Editing a minibinder against a PAS domain-containing protein

The surface covered by this 77-residue minibinder spanned one face of a helix, an exposed strand and several loops of its target, a PAS domain-containing protein from Alphaproteobacteria. It mixed hydrophobic patches with charged side chains and open backbone. The structures and binding effects described here, however plausible, were computed and not measured.

Target sequence: MMNNTHDYLYHDLLKRSISAFHAVLKGSEPDVERCDAPMMDRYVIVLQGETMSLRGWVEGHPRLGTSLIQTSLLIHISKDRKWARTLSRWYRLGEPERLGTSQLSLGIDLPSFCVPIGLDGISIPLHLARRVMELQPTRLTGMAAERGFNDVSKTLSDIANRWPPQT

Starting binder: MTKYEKIARSVATDLFKDMRLEDIDDDLINLDIKIINISGNIFEISFKFILSNSGERKILRYALKIKEDGVDLKKLN

A model of the two together, with the target as the first chain:
Amino acid sequence: MMNNTHDYLYHDLLKRSISAFHAVLKGSEPDVERCDAPMMDRYVIVLQGETMSLRGWVEGHPRLGTSLIQTSLLIHISKDRKWARTLSRWYRLGEPERLGTSQLSLGIDLPSFCVPIGLDGISIPLHLARRVMELQPTRLTGMAAERGFNDVSKTLSDIANRWPPQT
Amino acid sequence: MTKYEKIARSVATDLFKDMRLEDIDDDLINLDIKIINISGNIFEISFKFILSNSGERKILRYALKIKEDGVDLKKLN
């Protein structure tokens, strides 16, 4: 339910997305041995509407210590699952949360691979999330074209031709 | 889930998407989304979280009244 006065914010979203896609394609991920990026453990991949994010426990926040964080837009999870890139930053990844069997036994009428999280979201398994992430540059290209953001649309189209990354 | 609860969840989802656009590059710490049925067709929707970049605590509250021909939505803060 977007309002036309938000066009500037959508343009900003698309530009920040381009920066994040480029960072992944350039291989700018953190050095796993230096621990500069925050570590997220017991994570799930959350779908709320059409937005995917990570939700998990992050230690060492400068002001809050260990905290449950829900990230900005999820851009990529590496094939070896050691790191992720969101719109805003890199995360090192620990272990995924074990949601499948215990939560699937709740008798909820959902696809067997989706689990409700709170009132407004569902967790989805990595293999589904990867399919969504693979199509994300193409979807954002369409969004940019619909809004007449031609410079952004061309850049996203070029990114889509190189997506997903090898890593 | 009742008809009213489904509508309230849809409204909350739209509000969340709008809120994310305003802080699109930040992470949300301790995100809590509540939809409370006050009476019949009247709900309160609240979002509570801390913005990771600034440490600012945010509380966004909305009153929702569901009518036969639409909804009335009012920001309480």
């Amino acid at each position: 339910m977007m309002n036309n006065t938000h066009d500037y914010l959508y343009h900003d979203l698309l530009k920040r997305s381009i920066s994040a896609f480029h960072a992944v394609l350039k291989g700018s991920e953190p050095d796993v041995e230096r621990c500069d990026a925050p570590m997220m453990d017991r994570y799930v991949i959350v779908l709320q509407g059409e937005t995917m994010s990570l939700r998990g426990w992050v230690e060492g926040h400068p002001r809050l210590g260990t905290s449950l964080i829900q990230t900005s837009l999820l851009i990529h999870i590496s094939k070896d699952r050691k790191w992720a890139r969101t719109l805003s930053r890199w995360y090192r990844l620990g272990e995924p949360e074990r949601l499948g069997t215990s939560q699937l036994s709740l008798g909820i009428d959902l696809p067997s691979f989706c689990v409700p999280i709170g009132l407004d979201g569902i967790s989805i398994p990595l293999h589904l999330a990867r399919r969504v992430m693979e199509l994300q540059p193409t979807r954002l290209t369409g969004m940019a074209a619909e809004r007449g953001f031609n410079d952004v649309s061309k850049t996203l189209s070029d990114i889509a031709n190189r997506w997903p990354p090898q890593t | 889930m009742t008809k009213y609860e489904k509508i309230a969840r849809s409204v909350a989802t739209d509000l969340f998407k709008d809120m994310r656009l305003e802080d699109i590059d930040d992470d949300l710490i301790n995100l809590d989304i509540k939809i409370i049925n006050i009476s019949g067709n009247i709900f309160e929707i609240s979002f509570k979280f801390i913005l990771s970049n600034s440490g600012e605590r945010k509380i966004l509250r909305y009153a929702l009244k569901i009518k036969e021909d639409g909804v009335d939505l009012k920001k309480l803060n």

A long binder loop made much of the starting interface. Its Asp25 and Asp27 formed salt bridges with target Arg16 and Arg89, respectively, while its Leu28 and Asn30 paired backbones with target Gln70 and Leu68. Each candidate was made from the baseline, the best design so far, and its edits were carried forward only if it improved on that baseline.

The D27P+I35E candidate's predicted affinity, compared with that of the starting design, was far lower. No reliable pose emerged. Binder Asp27 had hydrogen-bonded to target Tyr91 and the Ser72 backbone besides making its salt bridge, and binder Ile35 had rested on target Leu119. Losing the carboxylate, constraining the loop or placing a charge beside leucine could each have been responsible.

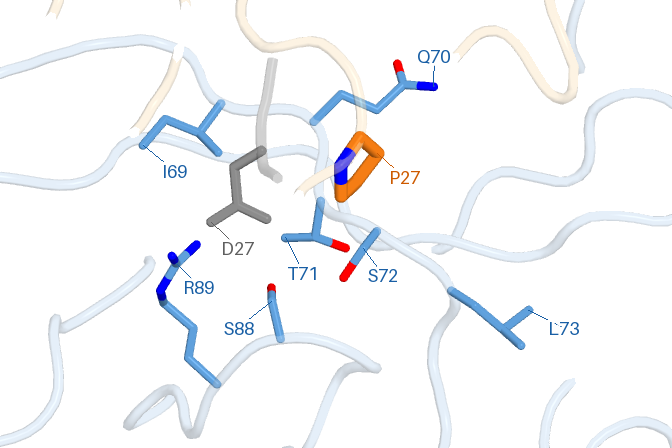
D27P is laid onto the earlier pose near target Ser72 and Arg89, with the old side chain gray, the new one orange and target residues blue. Dashes in these pictures mark polar contacts in a single prediction; the text goes by what most predictions agree on, which may be fewer bonds.

Relative to the baseline, R20S+N53H was predicted to bind far worse. Binder Arg20 had only grazed target Thr71 and Ser72, whereas binder Asn53 had hydrogen-bonded to target Arg89 and, through its backbone, Arg63. Histidine may have fitted that network poorly, but the complex was too uncertain to tell.

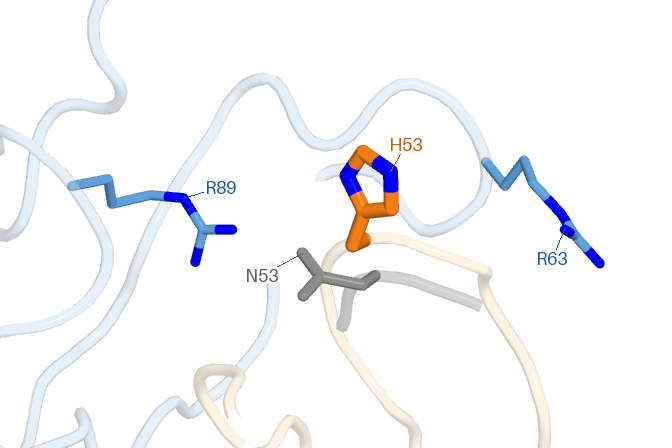
N53H is shown with target Arg63 and Arg89.

With D25N+D26H, the modelled binder gripped the target less well. Binder Asn25 still lay against target Arg16, but the salt bridge and a backbone hydrogen bond to target Ser88 were gone, as were the bonds from binder Ser52 to target His61. Binder position 26 stayed peripheral, so the lost charge pair seemed the likelier cause.

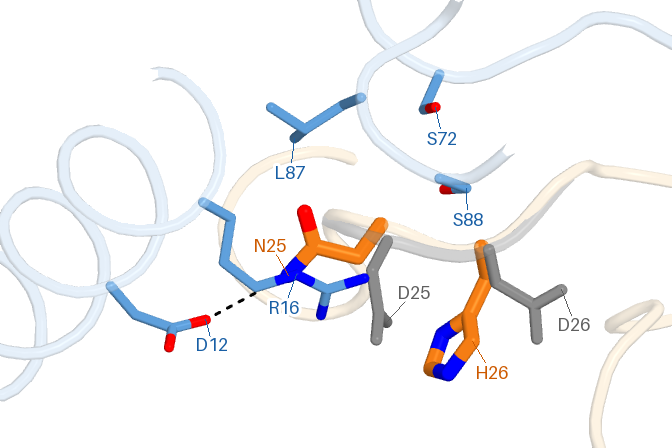
D25N+D26H is shown with target Arg16, Ser72 and Ser88.

In the predictions, I24Q+I33W appeared to boost binding, and it became the baseline. Binder Gln24 gave up isoleucine's packing on target Leu13 and Leu87, and binder Ser52 lost its bonds to target His61. However, binder Trp33 settled against target Gln48, Leu119 and Asp120, which isoleucine had scarcely reached. The broad ring plausibly outweighed those losses, although the edits were not tested separately.

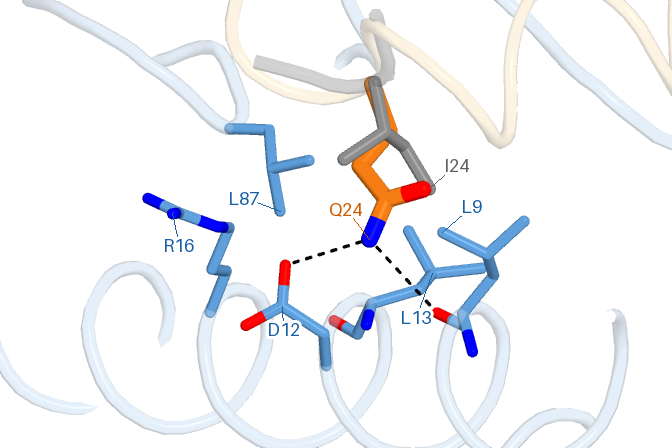
I24Q is shown with target Leu13, Arg16 and Leu87.

Within the binder, R20T+L21V sharply decreased computed affinity. No dependable pose remained. Binder Leu21 had covered target Leu9 and Tyr10, while binder Arg20 made little contact. Valine's shorter reach may have mattered, as may placing two beta-branched residues in a helix, where they are generally disfavored.

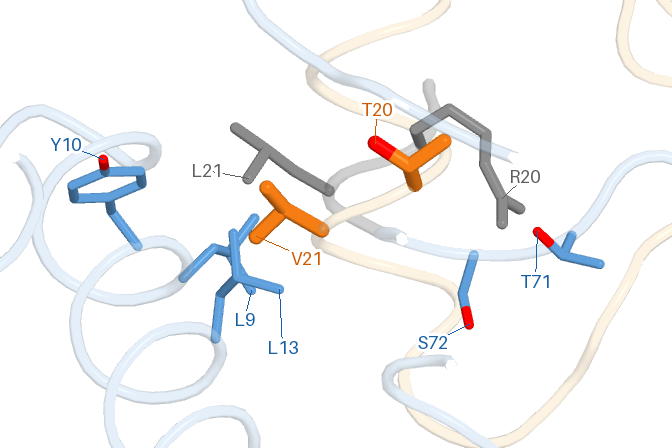
R20T+L21V is shown with target Leu9, Tyr10, Thr71 and Ser72.

K17V+E22W was expected to leave affinity about the same, and it was not kept. Binder Trp22 gained packing against target Leu9, binder Asp18 gained a hydrogen bond to target His6, and binder position 17 remained marginal. Added contacts thus did not guarantee a better prediction.

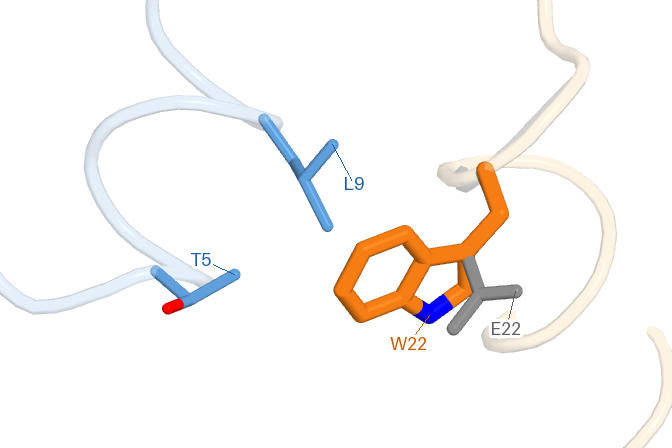
E22W is shown with target Thr5 and Leu9.

The modelled affinity of D23N+G55Q was far higher than the baseline's, and both edits were carried forward. Binder Gly55 had merely brushed target Arg63, but glutamine lay against target His61 and hydrogen-bonded to it. Binder Leu31 loosened from target Gln70. The new histidine contact offered the simplest explanation, though binder position 23, without lasting contact before or after, could have helped by shedding its charge.

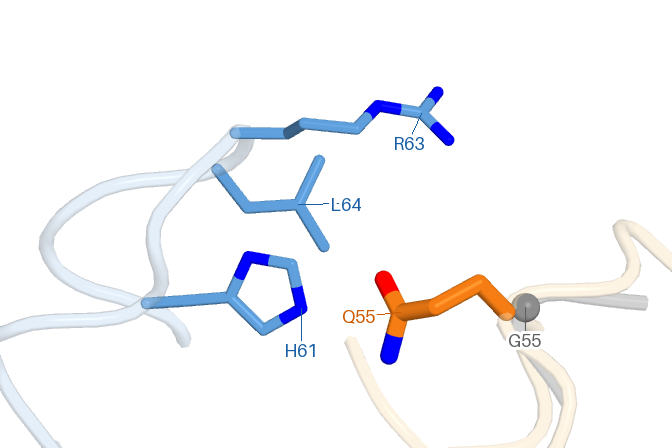
G55Q is shown with target His61, Arg63 and Leu64.

Against this new baseline, Q24L+D27N was predicted to bind far worse. It could not be placed with confidence. In the baseline model, binder Gln24 now hydrogen-bonded to target Asp12 and the Leu9 backbone, which a leucine side chain cannot do. Binder Asn27 kept aspartate's shape but lacked the charge that suited target Arg89. Either loss could have mattered.

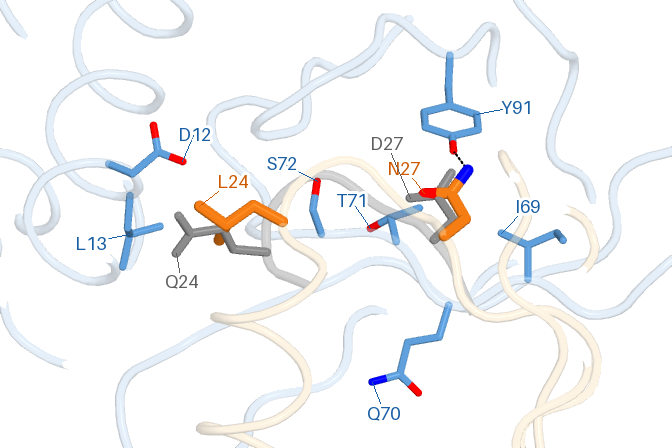
Q24L+D27N is shown with target Asp12, Leu13, Ser72 and Tyr91.

With R9E+I29F, the binder's computed grip was much weaker. Binder Arg9 had donated a hydrogen bond to the target Leu119 backbone, and glutamate found no steady partner. Binder Phe29 extended its position's packing from target Ile69 to His61, Leu64 and Ser67. The charge reversal may have outweighed this, or the ring may have crowded the loop.

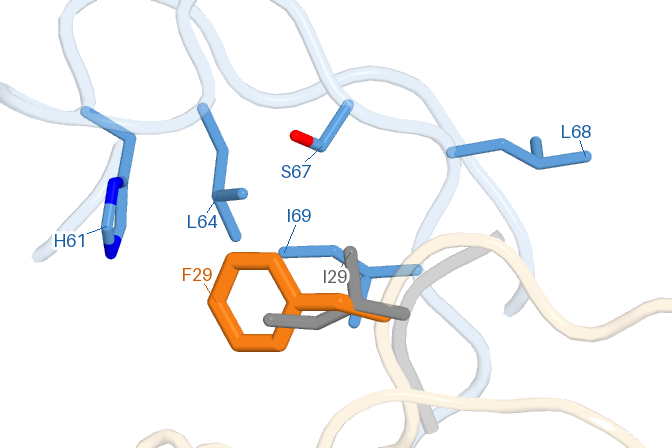
I29F is shown with target His61, Leu64, Ser67 and Ile69.

As modelled, R9Y+L31M appeared roughly neutral, and the baseline stood. Binder Tyr9 also lost the bond to target Leu119, and binder Met31 only skimmed target Leu68. Binder Asp25 and Ser52 gained hydrogen bonds to target Ser88 and Arg89, perhaps compensating. This suggested that losing the Arg9 bond did not alone explain the previous result.

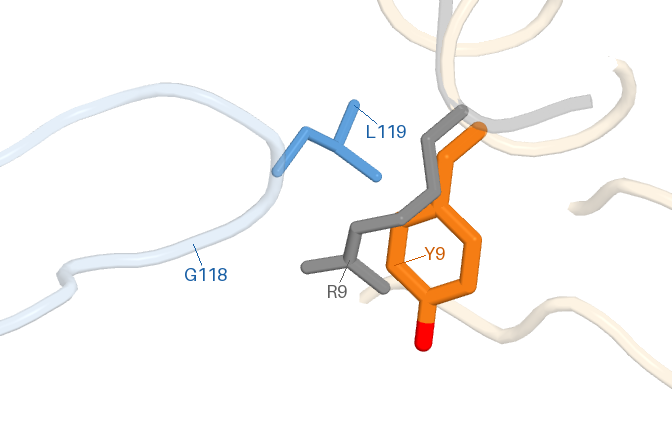
R9Y is shown with target Gly118 and Leu119.

The E22K+L31F edits increased predicted affinity and entered the baseline. Binder Lys22, like the glutamate before it, hardly met target Leu9, and binder Phe31 only grazed target Leu68 and Gln70. These contacts did not explain the gain.

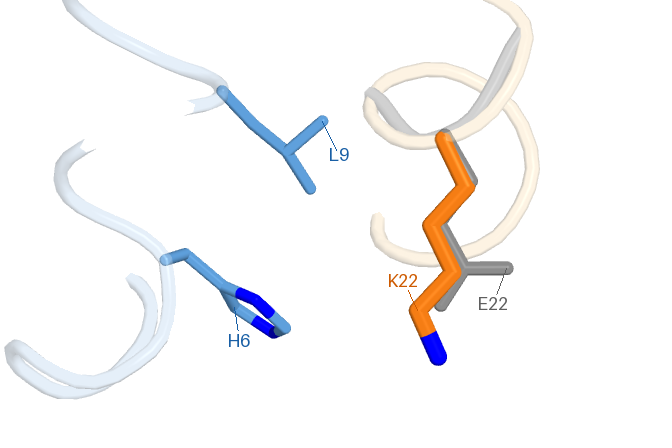
E22K is shown with target His6 and Leu9.

Q24P+W33I was expected to lower affinity. Binder Pro24 exchanged glutamine's contacts with target Leu9, Asp12 and Leu13 for others with Arg16 and Ser88. Binder Ile33 still met target Leu119 but lost Gly118, and several other contacts shifted. Both the missing amide and the smaller side chain at position 33 were plausible costs.

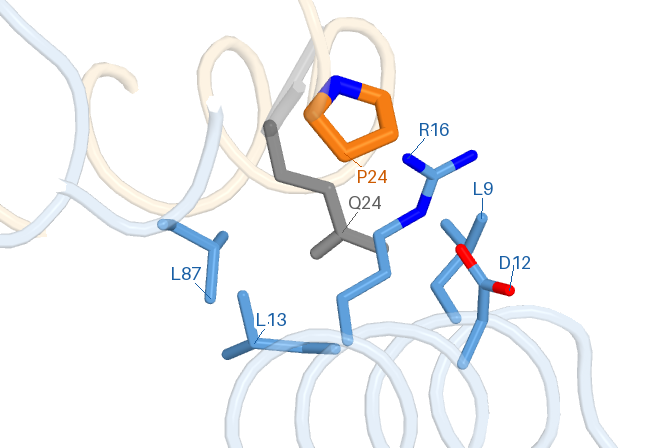
Q24P is shown with target Leu9, Asp12, Leu13 and Arg16.

For A12L+Q55I, computed affinity was lower than the baseline's. Binder position 12 lay against target Leu119 with either side chain, whereas binder Ile55 left target His61 for Arg63 and Leu64. Hydrophobic packing nearby may have been a poor substitute for the histidine contact.

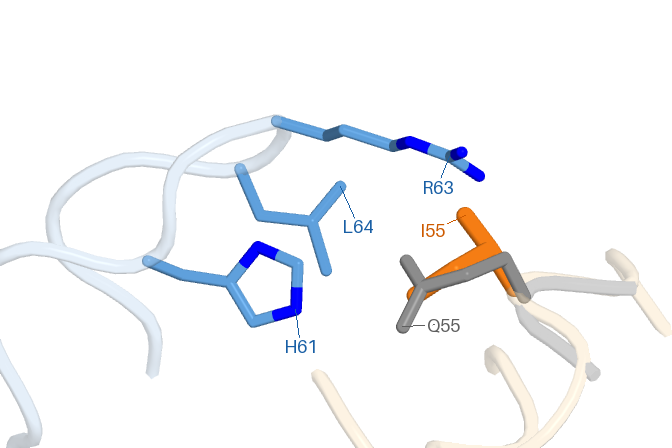
Q55I is shown with target His61, Arg63 and Leu64.

Relative to the baseline, F31Y+Q55A was predicted to bind worse. Binder Tyr31 made only glancing contacts, binder Ala55 met target Arg63 instead of His61, and binder Phe16 slipped off target Leu119. Leaving His61 again accompanied a decline, though again alongside a second edit.

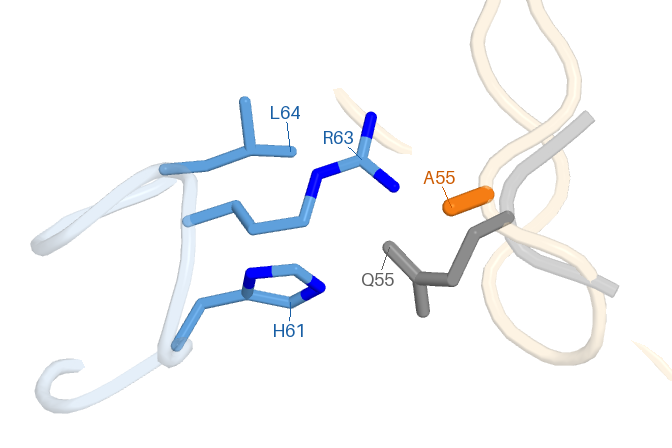
Q55A is shown with target His61, Arg63 and Leu64.

With Q24D+Q55W, the modelled binder held the target far less well. Binder Asp24 traded glutamine's hydrogen bonds for a salt bridge with target Arg16, and binder Trp55 covered target His61, Arg63 and Leu64. Touching His61 was therefore no guarantee. An acid near target Asp12, or excess bulk at binder position 55, may have been costly.

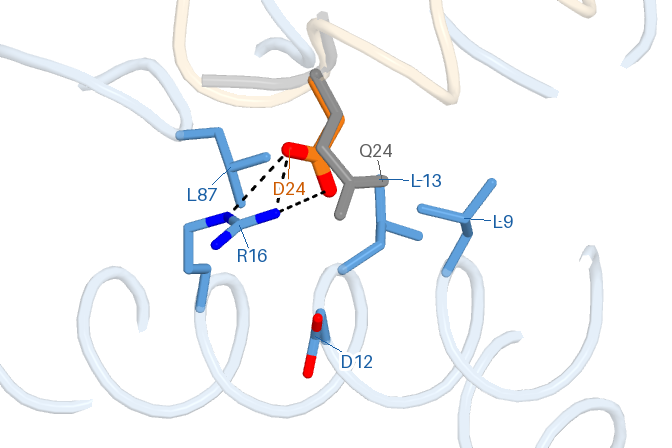
Q24D is shown with target Asp12, Leu13, Arg16 and Leu87.

In the calculations, A12R+Q24L appeared to compromise binding severely. As with the earlier candidate carrying Q24L, no trustworthy pose emerged. This again pointed toward the hydrogen bonds of binder Gln24, but a long, charged arginine where binder Ala12 had met target Leu119 could also have been disruptive.

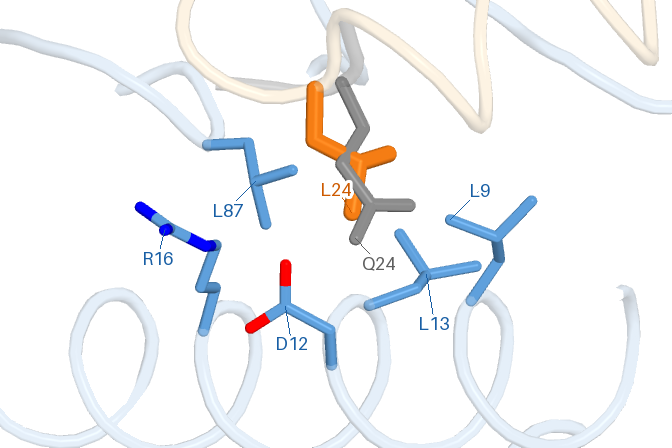
Q24L is shown with target Leu9, Asp12 and Leu13.

Within the binder, D27T+L28F greatly decreased predicted affinity. Its placement was unresolved. Threonine could not reproduce the salt bridge from binder Asp27 to target Arg89. Binder Leu28 had bonded to target Gln70 through backbone atoms, which phenylalanine retains, so the lost aspartate seemed the likelier cause.

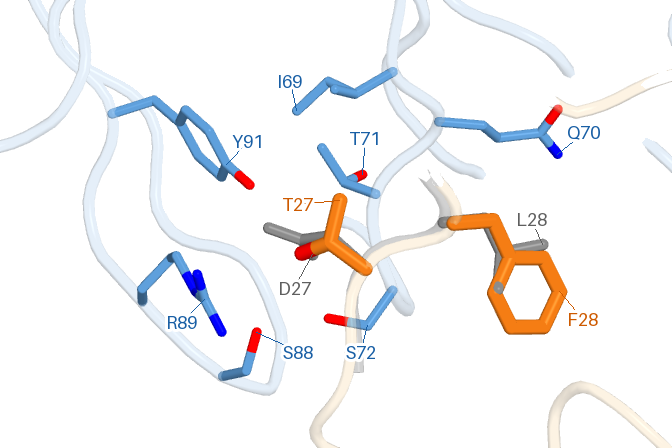
D27T+L28F is shown with target Gln70, Ser72, Arg89 and Tyr91.

The best design overall was the baseline established by E22K+L31F. It carried E22K+D23N+I24Q+L31F+I33W+G55Q and was predicted to bind far better than the start, in a confidently modelled complex.

Final binder: MTKYEKIARSVATDLFKDMRLKNQDDDLINFDWKIINISGNIFEISFKFILSNSQERKILRYALKIKEDGVDLKKLN

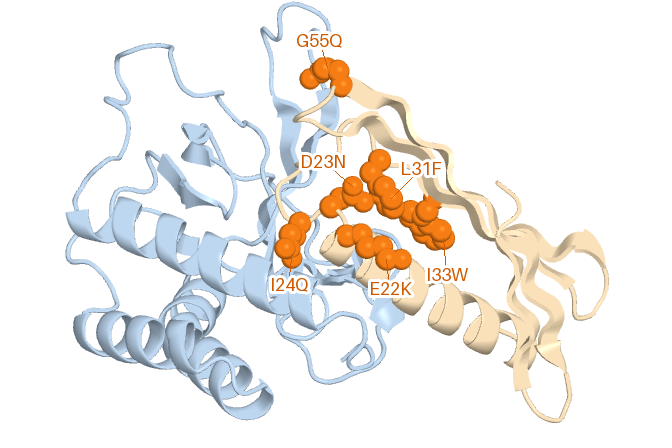
The final complex is shown with the target pale blue, the binder pale orange and side chains that differ from the start as orange spheres.

Against this target, the predictions favored a binder loop with aspartates at 25 and 27 facing target Arg16 and Arg89, and backbone at 28 and 30 paired with the target strand. They favored glutamines at binder positions 24 and 55, long neutral hydrogen-bonding side chains that reached target Asp12 and His61. Hydrophobic packing completed the interface, with binder Leu21 on target Leu9 and Tyr10, binder Ile29 on target Leu64 and Ile69, and binder Ala12, Phe16, Trp33 and Phe47 around target Leu119. Binder positions 17, 22 and 31 tolerated some variety.

Because edits came in pairs, these preferences remained inferences. On the binder, the predictions argued against removing either key aspartate, replacing either glutamine with a hydrophobic residue, shrinking Leu21 or Trp33, swapping Asn53 for histidine, or introducing an acid at 9, 24 or 35 or an arginine at 12.